Side-chain replacements in a minibinder against a cyclic nucleotide-binding protein

The target was a cyclic nucleotide-binding protein from Chloroflexota. The site lay mainly on its helices, bordered by strands and loops. All structures and binding effects described here were computed, and none was measured.

Target sequence: MNSSVIAVLRRVDIFAGLNDLELSQIAQLCKVAKAKKGQIIFREDSDGDDLYVVHDGAVEIQVQTRGSDGQHRLSTINTAYEGQAFGEIAMLGGGSRSATAVASMNPTTLLVINGPELSTLCDTNTAIGYRIMRNFINDMIYKLRSASLLLRGHIKWQDNQLSQID

Starting binder, 86 residues: SSDEMLELAFRLLFEELRKLRREGGDEEAARKLSDPFVERFISQLREYRAEGRSLKEHIVDFHEEVKKSPEYSDGVDLFFIVALAS

The predicted pose of the binder on its target:
């Protein structure tokens, strides 16, 4: 069980640089979940602090926006693919989910990592904690640079999405 | 702590946004992302965390405040999109 999970964790961006002993500690916090295309993993504004990793398949990250007609709709703002994590900001920040996560491929296989236990591990093993946080920061910077390029490439959804996020 | 890590993440994200605006030739937008502006974001984050309020509430509330202020620029919207997507 753990050795199979460790092999998957070794490929995960936010765990880059962790050795197998360190990955085994994270593996003890993992469960495997499967989802079908269209299955909601978690909803915007719901409670939850688990961290998710895509093992196979894809997950769309969606936020509710309000169109010029006043109708609410879901807009995809990111897609997580194999090796990518999602739900980390809600896990770090606590409280409710900032977006809806929906499986976009059938099947989608996820690692579900208990957020409170991961946070405790990071606090008690500061080498693990430092590496994971540094990887989160790098991922967020990468996303910002990518979004900046899209902004220069005729993105109008940014204005609509932010102004209409409830 | 996870609170301190979150604060550091947002500080670095704002610094990167500031650099991107400057590199793009929008010095005014970069200047608007001032140290006092960032400290105001972090201070409000701490308040929301202490009250048990969600990160989404903080991001949305702060974004609405900024849209009504002289510090607003298109680049600020980008920050909030990335924060919500993560």
């Amino acid at each position: 069980m753990n050795s199979s999970v460790i092999a998957v964790l070794r490929r995960v961006d936010i765990f880059a640089g962790l050795n197998d002993l360190e990955l085994s500690q994270i593996a003890q916090l993992c469960k495997v979940a499967k989802a079908k295309k269209g299955q909601i993993i978690f909803r915007e504004d719901s409670d939850g602090d688990d961290l998710y990793v895509v093992h196979d398949g894809a997950v769309e990250i969606q936020v509710q926006t309000r169109g010029s007609d006043g109708q609410h709709r879901l807009s995809t703002i990111n897609t997580a693919y194999e090796g990518q994590a999602f739900g980390e900001i809600a896990m770090l920040g606590g409280g409710s989910r900032s977006a809806t996560a929906v499986a976009s491929m059938n099947p989608t296989t996820l690692l579900v990592i208990n957020g409170p236990e991961l946070s405790t591990l990071c606090d008690t093993n500061t080498a693990i904690g430092y590496r994971i946080m540094r990887n989160f920061i790098n991922d967020m910077i990468y996303k910002l640079r990518s979004a900046s390029l899209l902004l220069r490439g005729h993105i109008k959804w940014q204005d609509n999405q932010l102004s209409q996020i409830d | 702590s996870s609170d301190e890590m979150l604060e550091l993440a947002f500080r670095l994200l704002f610094e990167e946004l500031r650099k991107l605006r400057r590199e793009g030739g929008d010095e005014e937008a970069a200047r608007k992302l001032s140290d006092p502006f960032v400290e105001r974001f972090i201070s409000q984050l701490r308040e929301y965390r202490a009250e048990g309020r969600s990160l989404k509430e903080h991001i949305v509330d702060f974004h609405e405040e900024v849209k009504k202020s002289p510090e607003y620029s298109d680049g600020v919207d980008l920050f909030f999109i990335v924060a919500l997507a993560s």

Each trial altered the baseline, the best design up to that point. Replaced residues belong to the binder, and their contact partners to the target.

Trial 1 changed Asp74 to Thr in helix 5, removing a negative charge near target Asp159. The variant was a far poorer predicted binder and could not be placed reliably on the target. Relief of charge repulsion should have helped, so the contacts did not explain this.

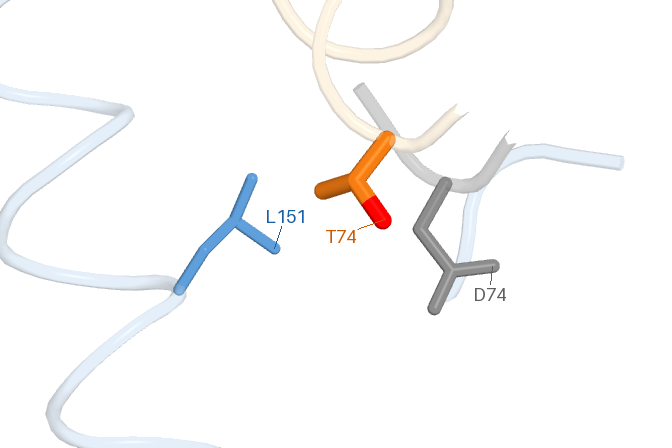
Asp74 to Thr near target Leu151, with the old side chain gray, the new one orange and target residues blue. Each close-up shows one of several predicted models, with close polar atoms joined by dashes; the discussion ignores those that don't recur across predictions.

Trial 2 changed Ser86 to Gln. This terminal serine touched target Ile89 and formed backbone hydrogen bonds with Glu88 and Ile89. A much poorer predicted binder resulted, with no dependable binding geometry. The longer side chain may have prevented the backbones from pairing.

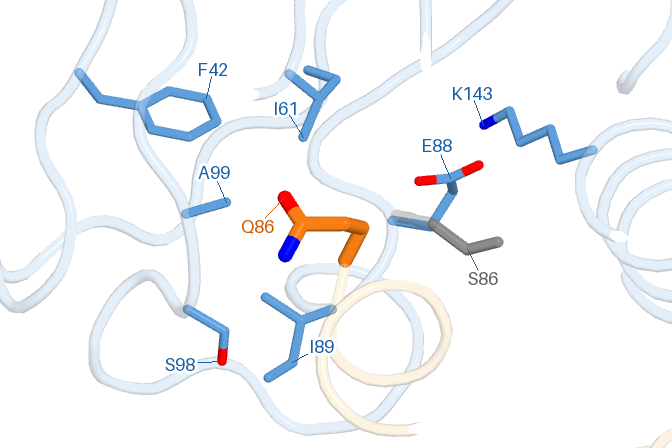
Ser86 to Gln, with target Glu88, Ile89 and Ser98.

Trial 3 combined Ala9 to Gln in helix 1 with Lys67 to Arg in helix 4. The alanine had grazed target Ile137, and the lysine Leu162 and Ser163. The pair gave a poorer predicted binder of uncertain placement. A polar amide may have suited the nonpolar surface around Ile137 badly, but the two effects were not separated.

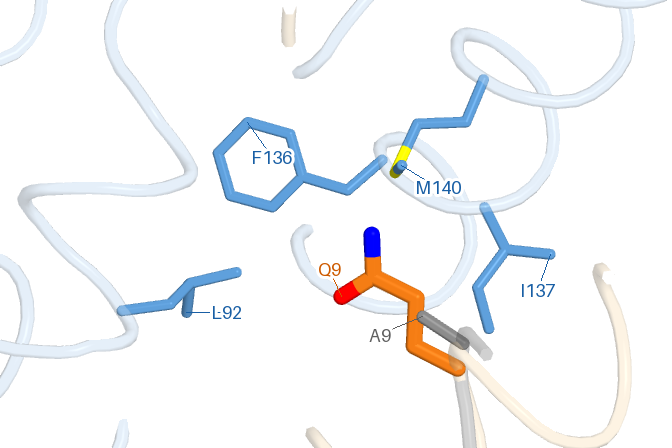
Ala9 to Gln, with target Leu92, Phe136, Ile137 and Met140.

In trial 4, the replacement was His63 to Phe, where helix 4 rested against target Leu162. Predicted binding was essentially unchanged, and the baseline stayed. The phenylalanine found no lasting partner, suggesting that the Leu162 contact mattered little.

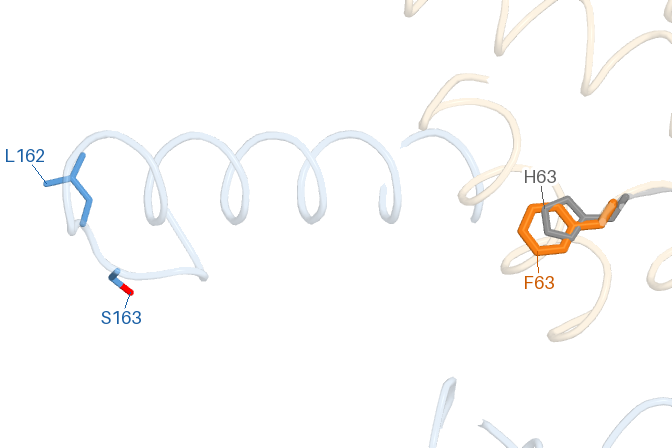
His63 to Phe, with target Leu162 and Ser163.

Trial 5 changed Ser86 to Phe, at the backbone pairing with target Glu88 and Ile89. This was a poorer predicted binder, and its complex was ill defined. The ring was perhaps too bulky for the space around the terminus.

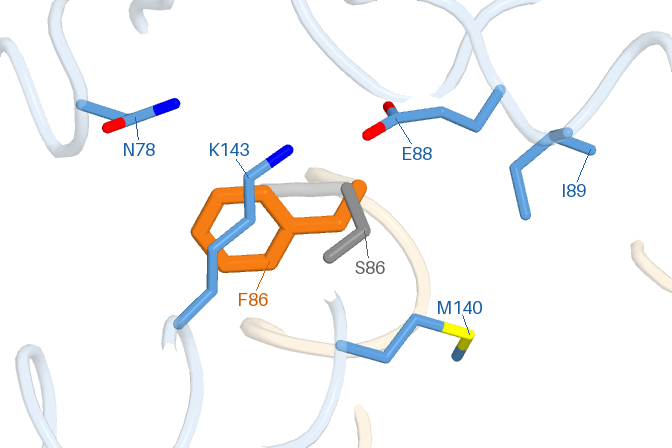
Ser86 to Phe, with target Glu88, Ile89 and Met140.

Trial 6 paired Met5 to Gly with Asp77 to Gln. The methionine had lain against target Met133, and the aspartate against Gln158 and Leu162, near the like-charged Asp159. The result was a poorer predicted binder without a clear orientation. Glycine removes nonpolar packing and can loosen a helix, though either replacement could have been responsible.

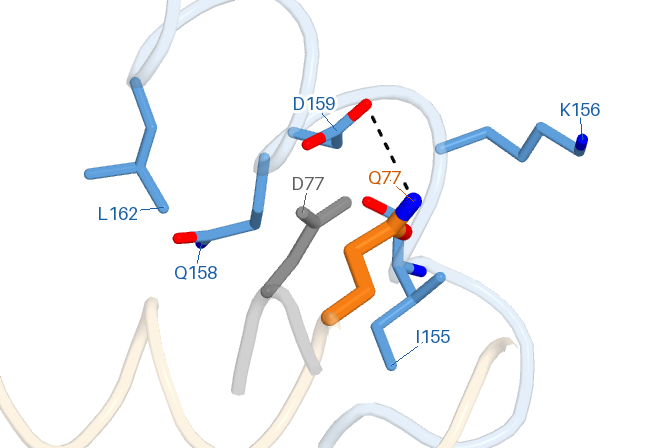
Asp77 to Gln, with target Gln158, Asp159 and Leu162.

Trial 7 changed Val82 to Tyr, where helix 5 met target Lys143 and Leu144. It produced a poorer predicted binder that could not be positioned with confidence. The large phenol probably did not fit the space that valine occupied.

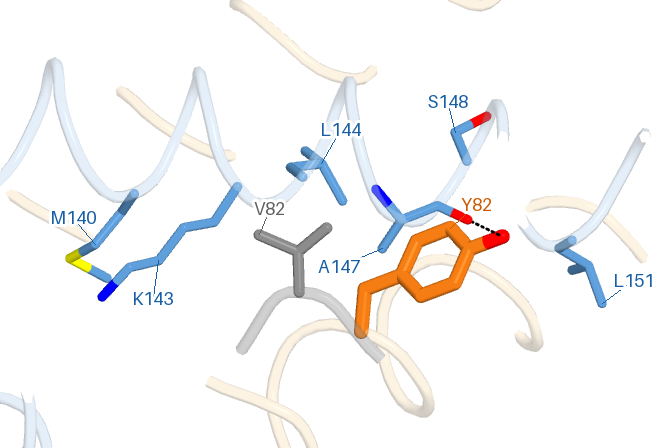
Val82 to Tyr, with target Lys143, Leu144 and Ala147.

Trial 8 changed Leu6 to Arg, at the contact between helix 1 and target Leu92. The design was a far poorer predicted binder, with no trustworthy placement. A charge at this nonpolar contact was likely costly to bury.

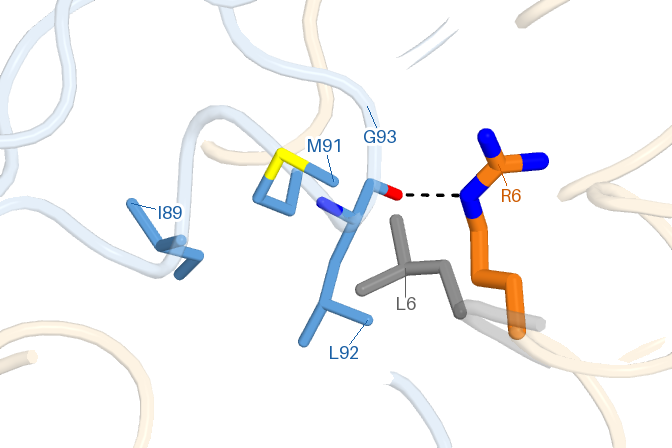
Leu6 to Arg, with target Ile89, Leu92 and Gly93.

Trial 9 changed Ser86 to Asn, again beside target Glu88 and Ile89. It was a poorer predicted binder, and its contacts were uncertain. Two amides and an aromatic ring had all fallen short of serine, which suggested a need for a small side chain, although the losses did not scale with size.

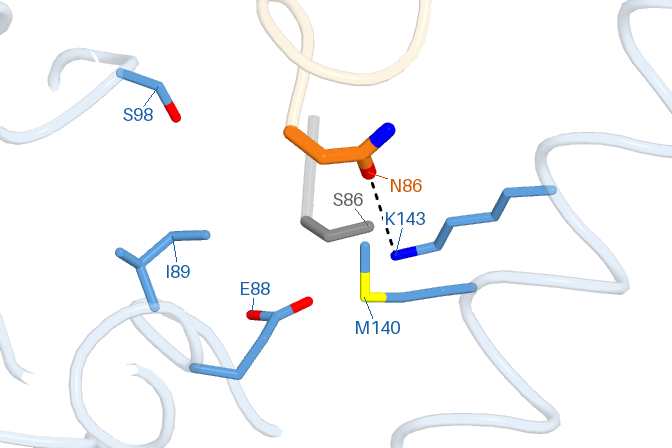
Ser86 to Asn, with target Glu88, Ile89 and Lys143.

Trial 10 changed Ala9 to Phe, where the methyl group only just reached target Ile137. This was a better predicted binder and became the baseline. The ring contacted target Leu92, Met133, Ile137 and Met140, probably filling a hydrophobic space that alanine left open. The binder also shifted: its Glu16 traded a salt bridge with target Arg145 for one with Arg134, and its Leu13 reached Ile137.

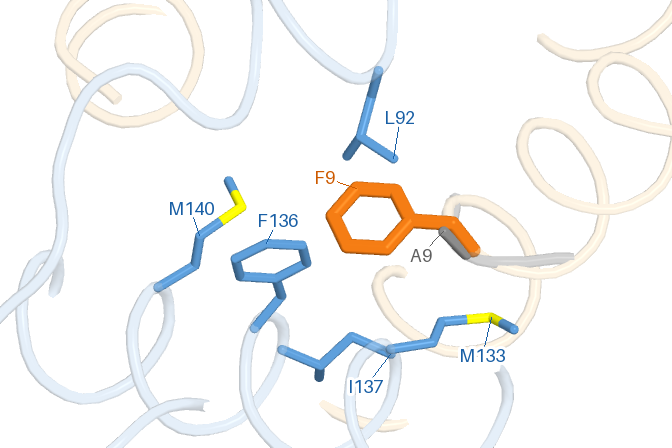
Ala9 to Phe, with the old binder laid onto the new pose, among target Leu92, Met133, Ile137 and Met140.

Trial 11 changed Lys67 to Met, at a position that now lay against target Trp157. The variant proved a poorer predicted binder. Methionine held no steady contact, and the binder moved, gaining some packing through its Phe80 while its His63 left Trp157. Losing that tryptophan may have outweighed the gain.

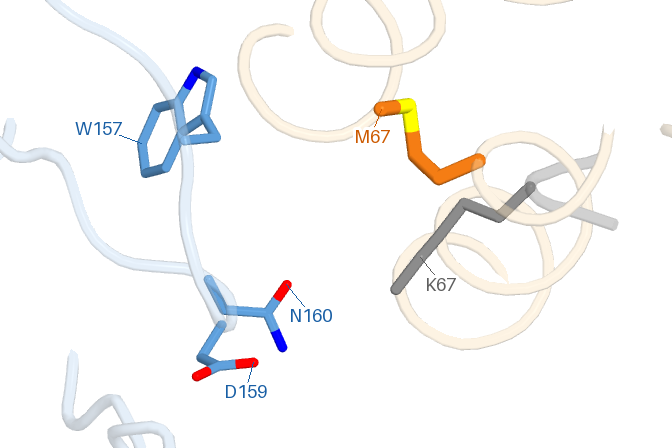
Lys67 to Met, with target Trp157, Asp159 and Asn160.

Trial 12 repeated His63 to Phe, but in this baseline the histidine touched and hydrogen-bonded to target Trp157. This time the design was a poorer predicted binder. Phenylalanine, whose ring cannot form that bond, had no stable partner, and binder Lys67 and Leu84 also lost Trp157. The replacement probably cost more than before because the histidine had acquired a polar role.

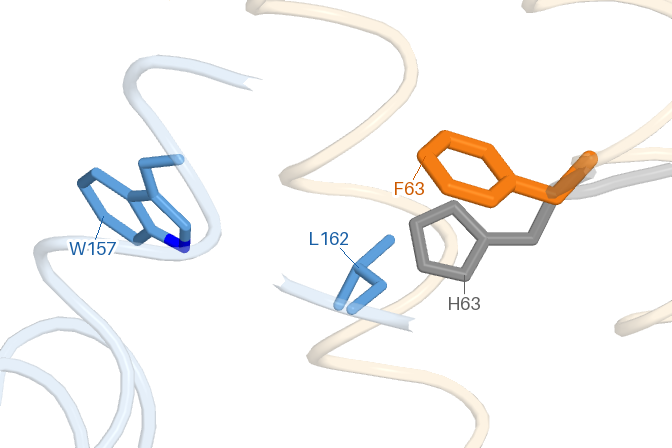
His63 to Phe, with target Trp157 and Leu162.

Trial 13 combined Leu55 to Ser and Lys56 to Gln in helix 4. The leucine had covered target Ile89 and Gly93, while the lysine touched Ser98 and formed salt bridges with Glu44 and Asp45. Together they made a far poorer predicted binder, with no reliable complex. Loss of hydrophobic packing, charge pairing or both could have been the cause.

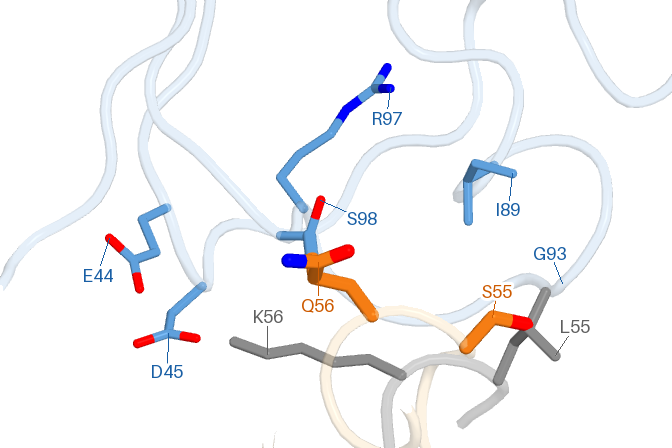
Leu55 to Ser and Lys56 to Gln, with target Glu44, Asp45, Ile89 and Gly93.

Trial 14 changed Leu78 to Phe, where helix 5 lay along target Leu144, Ser148 and Leu151. A poorer predicted binder followed. The ring kept Leu144 and Leu151 but lost Ser148, and binder His63 and Glu64 parted from target Trp157 and Asn160. The rigid ring may have fitted between the helices less well than leucine.

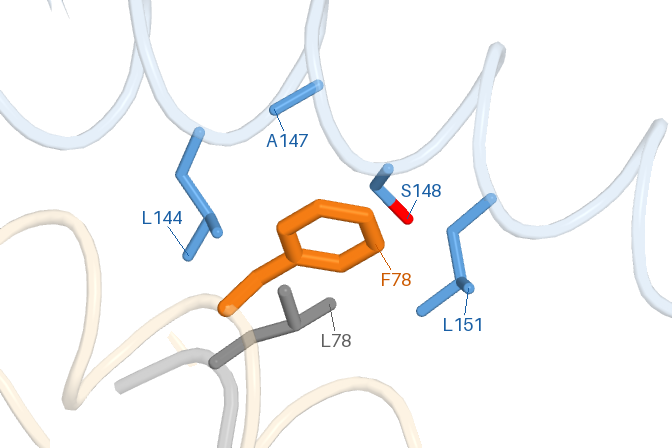
Leu78 to Phe, with target Leu144, Ser148 and Leu151.

Trial 15 changed Lys56 to Arg, at the salt bridges to target Glu44 and Asp45. Although the charge was conserved, this was a poorer predicted binder. Arginine kept Glu44 and hydrogen-bonded to the Ser98 backbone, but lost Asp45. The compact amine of lysine seemed better placed to serve both acids.

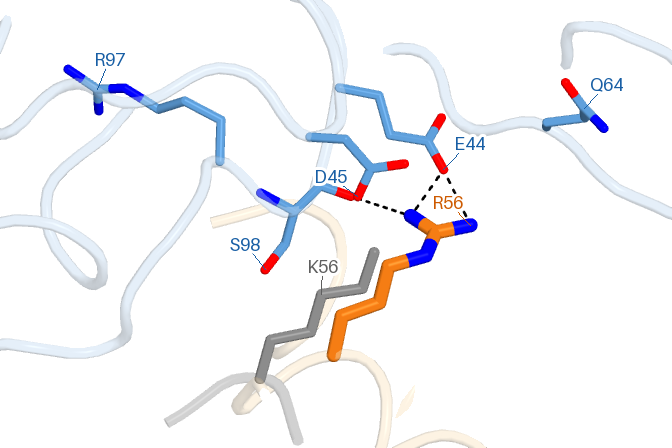
Lys56 to Arg, with target Glu44, Asp45 and Ser98.

Trial 16 changed Arg21 to Phe in helix 1, where the arginine had no persistent target contact. The variant was a far better predicted binder and was carried forward. The ring only brushed target Leu144, but binder Ile59, Leu78 and Phe79 gained contacts with Ile89, Ala147 and Leu144, respectively, while binder His63 lost Trp157. The ring's own contact did not explain so large a gain, which may have come indirectly from better seating of the helices.

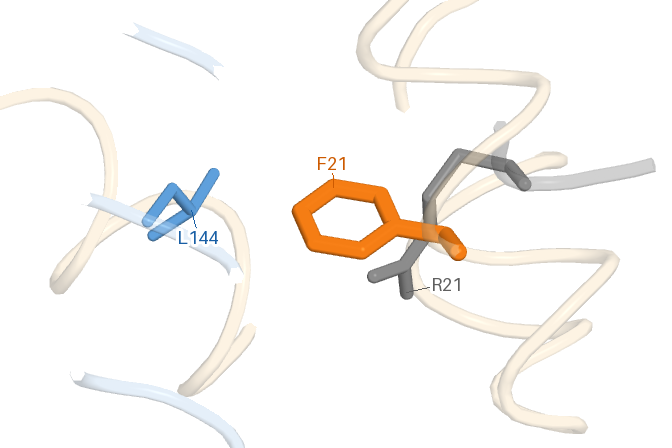
Arg21 to Phe, with target Leu144.

Trial 17 combined Gly24 to Ile in helix 1 with Ala83 to Leu in helix 5. The glycine had lightly touched target Arg152, and the alanine Ile89 and Met140. The pair yielded a better predicted binder, and both were kept. Ile24 lay against target Ser148, Leu149 and Arg152, with a backbone hydrogen bond to the last, and Leu83 settled onto Ile89 and Met140. Both plausibly filled gaps, but neither was tested alone.

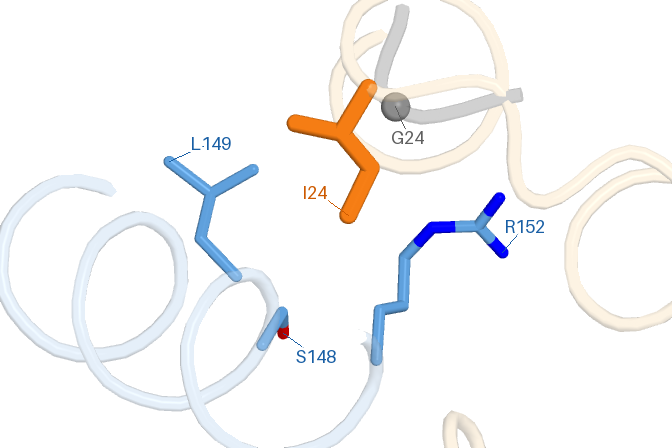
Gly24 to Ile, with target Ser148, Leu149 and Arg152.

The best design overall carried Ala9 to Phe, Arg21 to Phe, Gly24 to Ile and Ala83 to Leu, and was a far better predicted binder than the start.

Final sequence: SSDEMLELFFRLLFEELRKLFREIGDEEAARKLSDPFVERFISQLREYRAEGRSLKEHIVDFHEEVKKSPEYSDGVDLFFIVLLAS

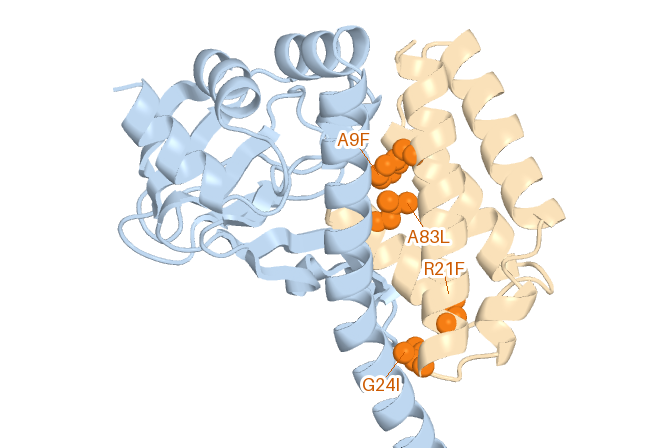
The final complex, with the target pale blue, the binder pale orange and side chains that differ from the start as orange spheres.

The predictions favored a broad hydrophobic face against the target's helices. On binder helix 1, this meant Leu6 against target Leu92, an aromatic ring at position 9 among Leu92, Met133 and Ile137, and Phe at position 21, probably acting indirectly. Larger aliphatic side chains at binder positions 24 and 83 were favored as a pair. Helix 4 did best with Leu55 on target Ile89 and a lysine at position 56 bridging target Glu44 and Asp45, while a small terminal Ser86 paired with the target's backbone.

The predictions disfavored arginine at binder positions 6 and 56, aromatic rings in place of Leu78 or Val82, larger residues at position 86 and, for unclear reasons, threonine in place of Asp74. Added nonpolar bulk was favored where the original residue made little or no contact, and not where a side chain already fitted against the target.